# Shaping a nanobody against an ABM domain

## The starting interface

The starting design is a nanobody that sits across a helix and a neighboring strand of its target, an ABM domain-containing protein from Chloroflexota. Every structure and binding outcome here comes from prediction, and none from laboratory measurement.

Target sequence: MGIRLVVSMQALPGKREVFIEESRQNAARVQNEKGCIEFKYLQDIEDPDNFILLENWADQESLELHWEGLRSRPPRSEEIRIMHGMERYEYTEGN

Starting nanobody: DVQLVESGGGLVHPGGSLRLSCAASGRDNFFSSMGWFRQAPGKDREFVAAIDQVLRKTYYADSVQGRFTISRDNDKNSVYLQMNSLKPEDTAVYYCAAAYYGGDPTDAKGYKYWGRGTQVTVSS

The predicted pose of the binder on its target:
Amino acid sequence: MGIRLVVSMQALPGKREVFIEESRQNAARVQNEKGCIEFKYLQDIEDPDNFILLENWADQESLELHWEGLRSRPPRSEEIRIMHGMERYEYTEGN
Amino acid sequence: DVQLVESGGGLVHPGGSLRLSCAASGRDNFFSSMGWFRQAPGKDREFVAAIDQVLRKTYYADSVQGRFTISRDNDKNSVYLQMNSLKPEDTAVYYCAAAYYGGDPTDAKGYKYWGRGTQVTVSS
Repeated sequence: MGIRLVVSMQALPGKREVFIEESRQNAARVQNEKGCIEFKYLQDIEDPDNFILLENWADQESLELHWEGLRSRPPRSEEIRIMHGMERYEYTEGN
Repeated sequence: DVQLVESGGGLVHPGGSLRLSCAASGRDNFFSSMGWFRQAPGKDREFVAAIDQVLRKTYYADSVQGRFTISRDNDKNSVYLQMNSLKPEDTAVYYCAAAYYGGDPTDAKGYKYWGRGTQVTVSS
């Protein structure tokens, strides 16, 4: 059973380029984690400060390892962006 | 926009029980953490109980461990606090809180959304 997370974020005024660079680095790191199928930031073409992070995890255990890893690192600065939504979907891969 | 609405507070005698409910408005929101905090007059807000919905773990303050149970309805965006064996020291305004990011679920500073609170009074 795979898990998709859809995370909505907005870069704070004047912080878009820093957010983009930080996000590239974050995605590069997370893509190598166990069970990570997709970890991709997408920019809203109508509002370039608005972003969606698409996460796809192979199973609950992989997502839990990722989440525990987040808790073990220094707190991220919220001076660059805010989160304003998150959705979780469970799915079965087509054969 | 997210709104949290608490209910179920009231007046109860020592040893009694109450069940608090918190409903989150909004479409298809998944909060990584939901919890309860409380504040008695003249005191700082303190942690009571929380659920980390990613790790599927519950957390309780030492003062309520074994007496309170936090739970969530899988089909609803709601969280509950069953409070048993209530004591006068449990008298407070109880606040529901929610966060998208799963920082420390026991730390109020990690919560972005807060309800208006519901009064719980435990008195003879």

Residues are numbered sequentially along each chain, without an antibody numbering scheme.

Along the target's strand, binder Phe30 in CDR1 rests against Met86, Glu87 and Arg88, and its backbone hydrogen-bonds to that of Met86. Binder Tyr100 in CDR3 covers the target's His84, Gly85 and Met86. On the helix, binder Ser32, Val54 and Leu55 gather around target Trp67, while binder Asp52 in CDR2 forms a salt bridge with target Arg71.

Each mutant is built from, and compared with, the best design so far, called the incumbent.

## CDR3 along the strand and helix

For Tyr113Arg in CDR3, the predicted binding verdict is neutral. The tyrosine only grazes target His84, whereas the arginine forms a salt bridge with target Glu78. However, the pose shifts, and binder Phe30 loses its backbone bond to target Met86 and its contacts with Glu87 and Arg88. The gains and losses seem to cancel, and the starting design stays the incumbent.

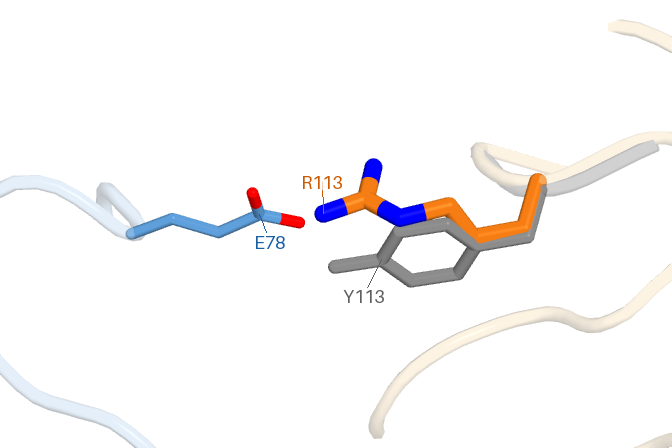
Tyr113Arg near target Glu78, with the old binder laid onto the new pose; in close-ups the old side chain is gray, the new one orange and target residues blue. Here and below, any dashes link polar atoms that lie close in one sampled model; a bond that most other predictions lack is treated as absent in the text.

With Tyr100Phe, the binder's modelled hold on the target tightens. The ring keeps target His84, Gly85 and Met86 and adds Met83. Removing the hydroxyl plausibly suits a patch flanked by two methionines. Elsewhere, binder Gly103 gains a backbone hydrogen bond to target Arg71, and binder Arg56 loses a salt bridge with target Glu90. This mutant becomes the incumbent.

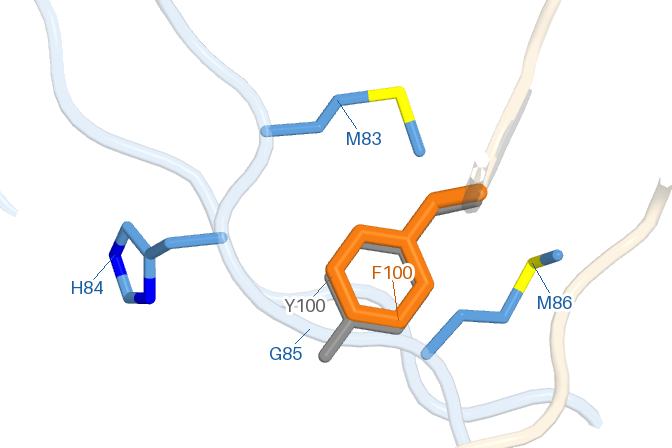
Tyr100Phe beside target Met83, His84, Gly85 and Met86.

Pro105Leu, also in CDR3, appears beneficial to predicted binding. Both residues lie against target Arg71, and the new Gly103 bond disappears, so the contacts alone do not explain the gain. A longer, more flexible nonpolar side chain may fit better along the arginine's hydrocarbon stem. Leu105 is carried forward.

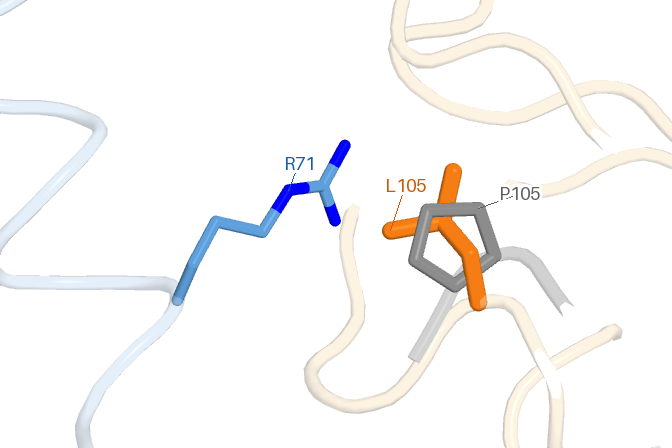
Pro105Leu against target Arg71.

## The edge of CDR1 and the loops around target Arg71

With Asp28Gly in CDR1 and Gly102Ala in CDR3 together, the incumbent is outperformed as a predicted binder. Binder position 28 only brushes target Met86 and Glu87, before and after, and position 102 keeps its backbone bond to target Arg71. Nearby, binder Asp52 gains a hydrogen bond to target Trp67. Binder Tyr101 now touches Arg71 and Gly103 bonds to it again, while binder Ser32 loses its hydrogen bonds to that residue.

Removing an acid near Glu87 may ease repulsion, and alanine may steady CDR3, but neither mutation can be credited separately. Both are carried forward.

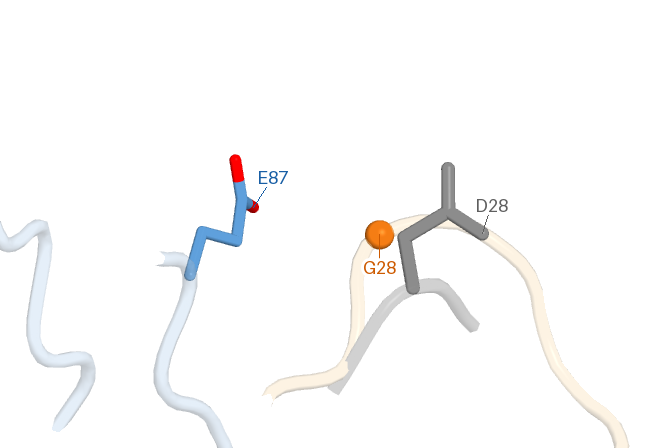
Asp28Gly near target Glu87.

For Gly28Leu, the computed binding verdict is neutral. Leucine reaches target Glu87 and Tyr89, where glycine makes little contact. Extra contact at this edge seems to be worth little, and Gly28 stays.

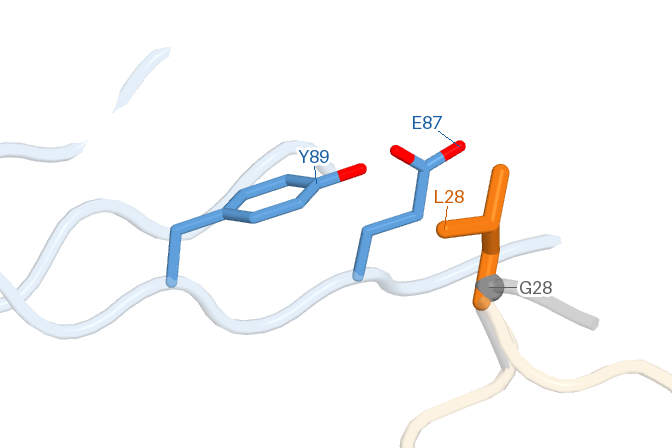
Gly28Leu beside target Glu87 and Tyr89.

With Asn29Leu, the predicted hold is essentially unchanged. Polar or nonpolar, this CDR1 residue merely skims target Met86, which probably explains the indifference. The incumbent keeps Asn29.

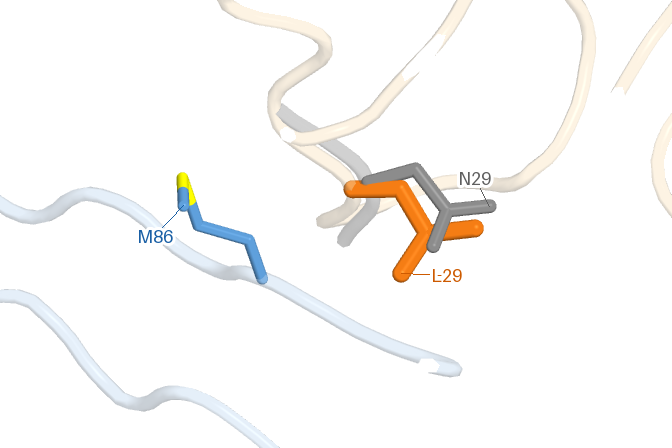
Asn29Leu near target Met86.

## Contacts with target Trp67, Arg71 and the strand

Asp52Gly in CDR2, combined with Leu105Ile in CDR3, appears severely detrimental to predicted binding. The mutant cannot be placed reliably on the target. Glycine lacks the carboxylate that bonds to target Trp67 and pairs with Arg71, and isoleucine changes the shape presented to that same arginine. Losing the acid is the likelier cause, although the pair cannot show this. Neither mutation is kept.

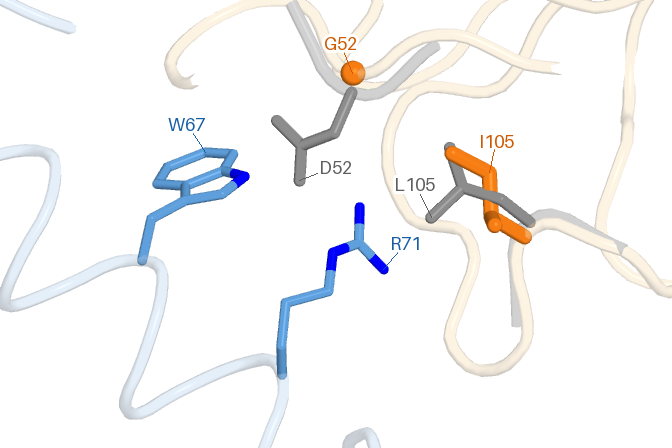
The Asp52Gly and Leu105Ile mutant laid onto the earlier design's pose, near target Trp67 and Arg71.

If Phe30Leu is made, the incumbent remains by far the better predicted binder. Phenylalanine spans target Met86, Glu87 and Arg88, and with leucine no dependable pose emerges. Nonpolar character alone seems insufficient: a broad, flat ring may be needed to cover the strand and position the backbone bond.

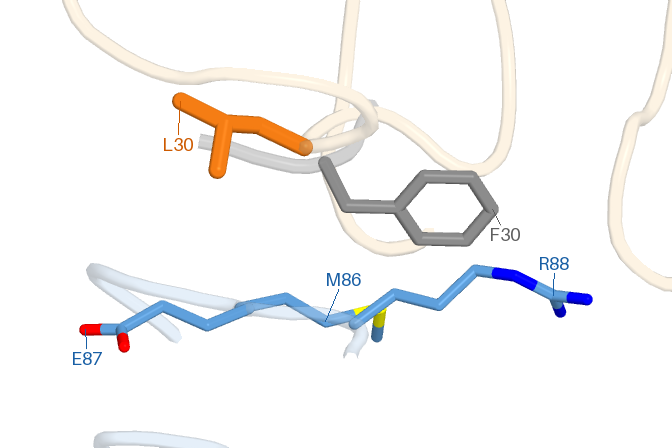
The Phe30Leu mutant laid onto the earlier design's pose, with target Met86, Glu87 and Arg88.

For Ser32Lys in CDR1, the predicted verdict is strongly unfavorable. The small serine sits against target Trp67, and the lysine mutant's placement is uncertain. A long, positive side chain could crowd the tryptophan or be repelled by target Arg71. Ser32 stays.

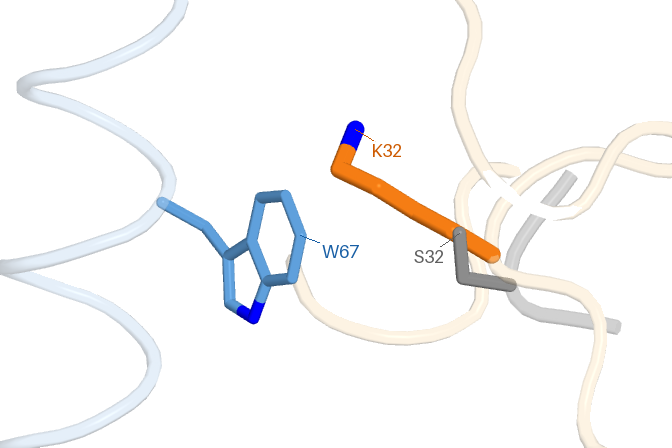
Ser32Lys beside target Trp67.

With Phe100Leu and Asp104Asn, both in CDR3, the modelled hold loosens greatly. Leucine still meets target Met83, His84 and Gly85 but no longer Met86. Asp104 has only marginal contact with target Arg71, and asparagine has no consistent target partner. Reduced coverage of the strand, the loss of a negative charge near the arginine, or both could be responsible. The pair is dropped.

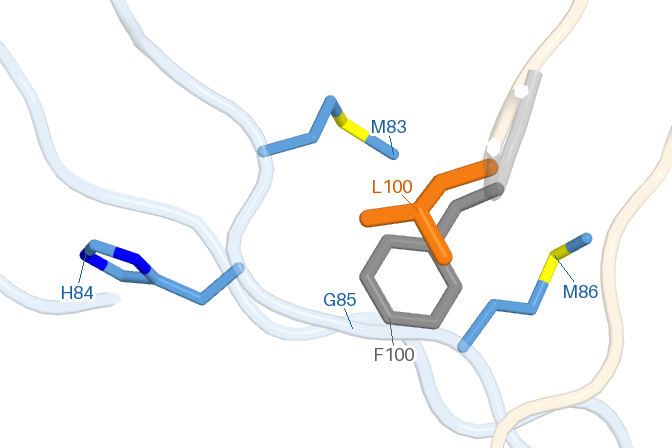
Phe100Leu beside target Met83, His84, Gly85 and Met86.

Asp52Pro appears highly detrimental to predicted binding. Proline can supply neither the hydrogen bond to target Trp67 nor the salt bridge with Arg71, and the binder finds no trustworthy pose. This single mutation supports the importance of the aspartate, though proline may also distort CDR2. Asp52 stays.

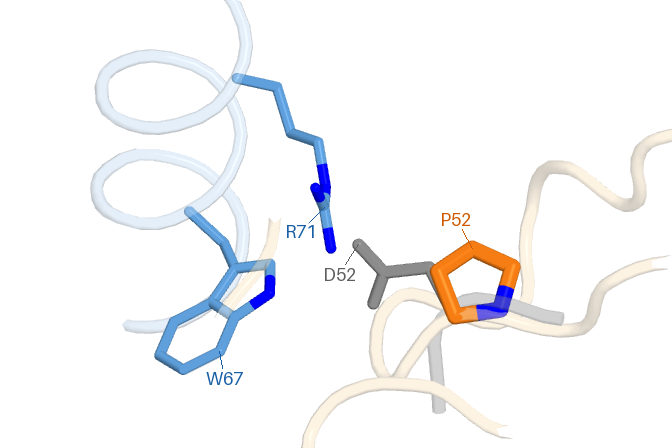
The Asp52Pro mutant laid onto the earlier design's pose, near target Trp67 and Arg71.

If Leu105Met is made, the incumbent is roughly matched as a predicted binder. Methionine leans on target Arg71 as leucine does, consistent with a site that accepts either flexible nonpolar chain. Leu105 is retained.

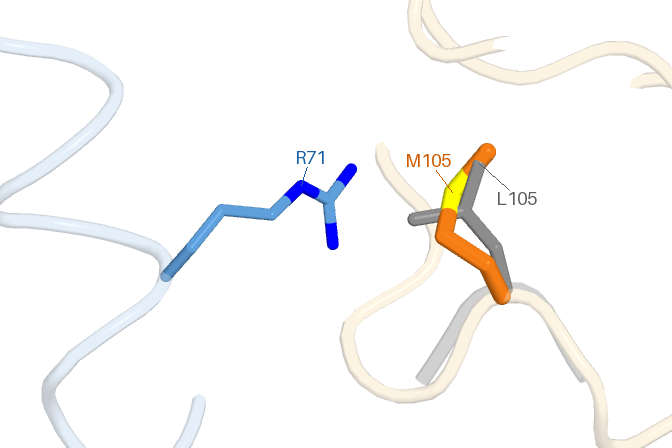
Leu105Met against target Arg71.

For Ser33Ala in CDR1, the computed binding verdict is unfavorable. Serine hydrogen-bonds to target Arg71, whereas alanine hardly reaches it. Binder Tyr101 and Gly103 also lose their contacts with Arg71, and binder Asp52 loses its bond to target Trp67. Binder Arg56 newly touches target Gln60, evidently without compensating. One hydroxyl thus seems to organize a wider network, and Ser33 stays.

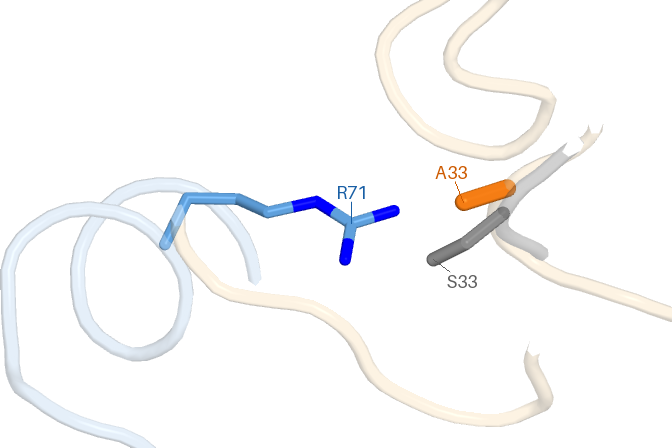
Ser33Ala near target Arg71.

With Phe30Gln, the predicted hold loosens drastically. A flexible, polar amide replaces the ring that covers target Met86 to Arg88, and the pose becomes unreliable. As with leucine, the missing aromatic surface is a plausible cause. The mutation is discarded.

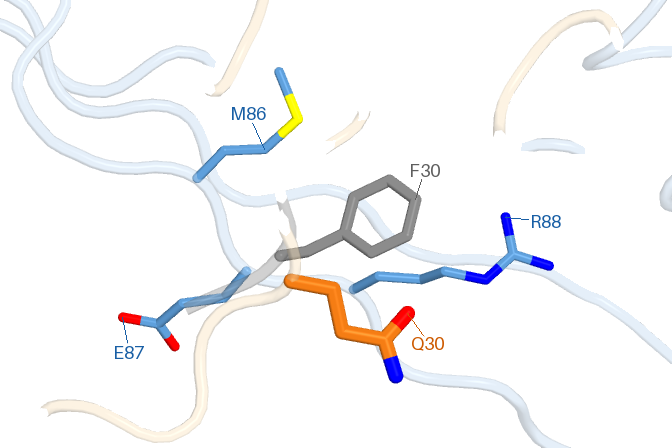
The Phe30Gln mutant laid onto the earlier design's pose, with target Met86, Glu87 and Arg88.

Ser32Arg in CDR1, together with Tyr101Leu in CDR3, appears very damaging to predicted binding. No credible pose is found. Arginine repeats the bulk and charge of lysine beside target Trp67, while leucine removes a ring that touches target Trp67, Leu70 and Arg71. The lysine result suggests that position 32 could account for the loss, so the need for Tyr101 remains unsettled. Neither mutation is kept.

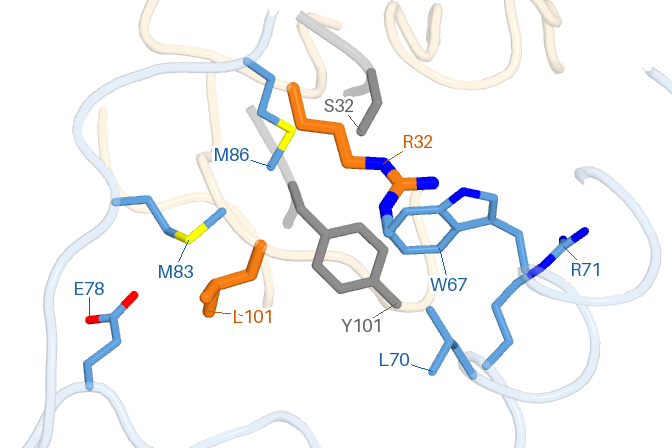
Tyr101Leu and Ser32Arg with target Trp67, Leu70, Arg71, Glu78, Met83 and Met86.

If Asn29Leu and Phe30Tyr are both made in CDR1, the incumbent is about equalled in predicted binding. Leu29 only glances off target Gly85 and Met86. Tyrosine preserves phenylalanine's contacts with target Met86, Glu87 and Arg88, including the backbone bond. Since Asn29Leu alone is neutral, position 30 seems to accept either ring. The incumbent stands.

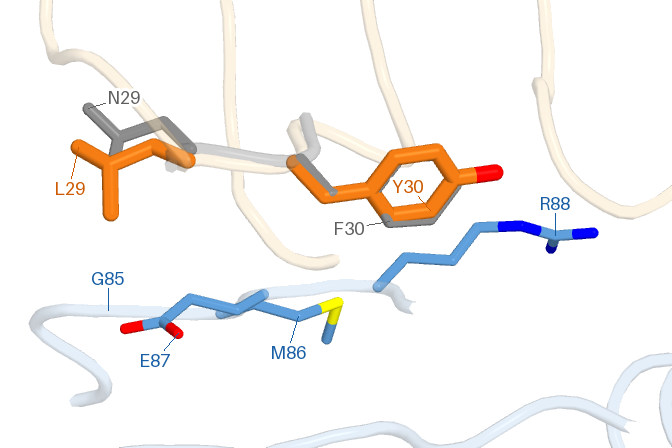
Phe30Tyr and Asn29Leu beside target Gly85, Met86, Glu87 and Arg88.

## The resulting complex

The best design overall carries Asp28Gly, Tyr100Phe, Gly102Ala and Pro105Leu. It is predicted to bind far better than the starting design, and its interface is modelled with confidence.

Final nanobody: DVQLVESGGGLVHPGGSLRLSCAASGRGNFFSSMGWFRQAPGKDREFVAAIDQVLRKTYYADSVQGRFTISRDNDKNSVYLQMNSLKPEDTAVYYCAAAFYAGDLTDAKGYKYWGRGTQVTVSS

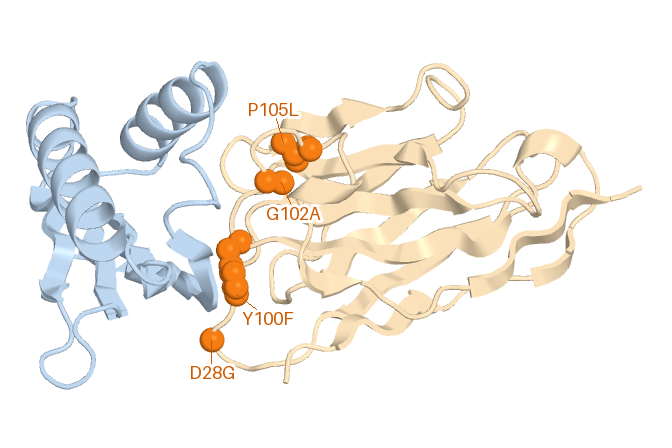
The whole final complex, with the target pale blue, the binder pale orange and side chains that differ from the start as orange spheres.

## What this target wants

Along the target's strand from Met83 to Arg88, the predictions favor two aromatic binder residues. Position 30 suits phenylalanine or tyrosine, with its backbone bonded to Met86, and position 100 prefers phenylalanine to tyrosine.

Around target Trp67 and Arg71, they favor an acid at binder position 52, a small residue at 32, a hydroxyl at 33, and leucine or methionine at 105. Binder Val54, Leu55 and Tyr101 also cover the helix, and the backbones of Ala102 and Gly103 bond to Arg71, although their individual importance is untested.

The predictions argue against leucine or glutamine at binder position 30, long positive side chains at 32, and removing the polar groups at 33 or 52. Leucine at 28 or 29 brings no computed gain, nor does a salt bridge from 113 that comes with a shift of the binder along the strand.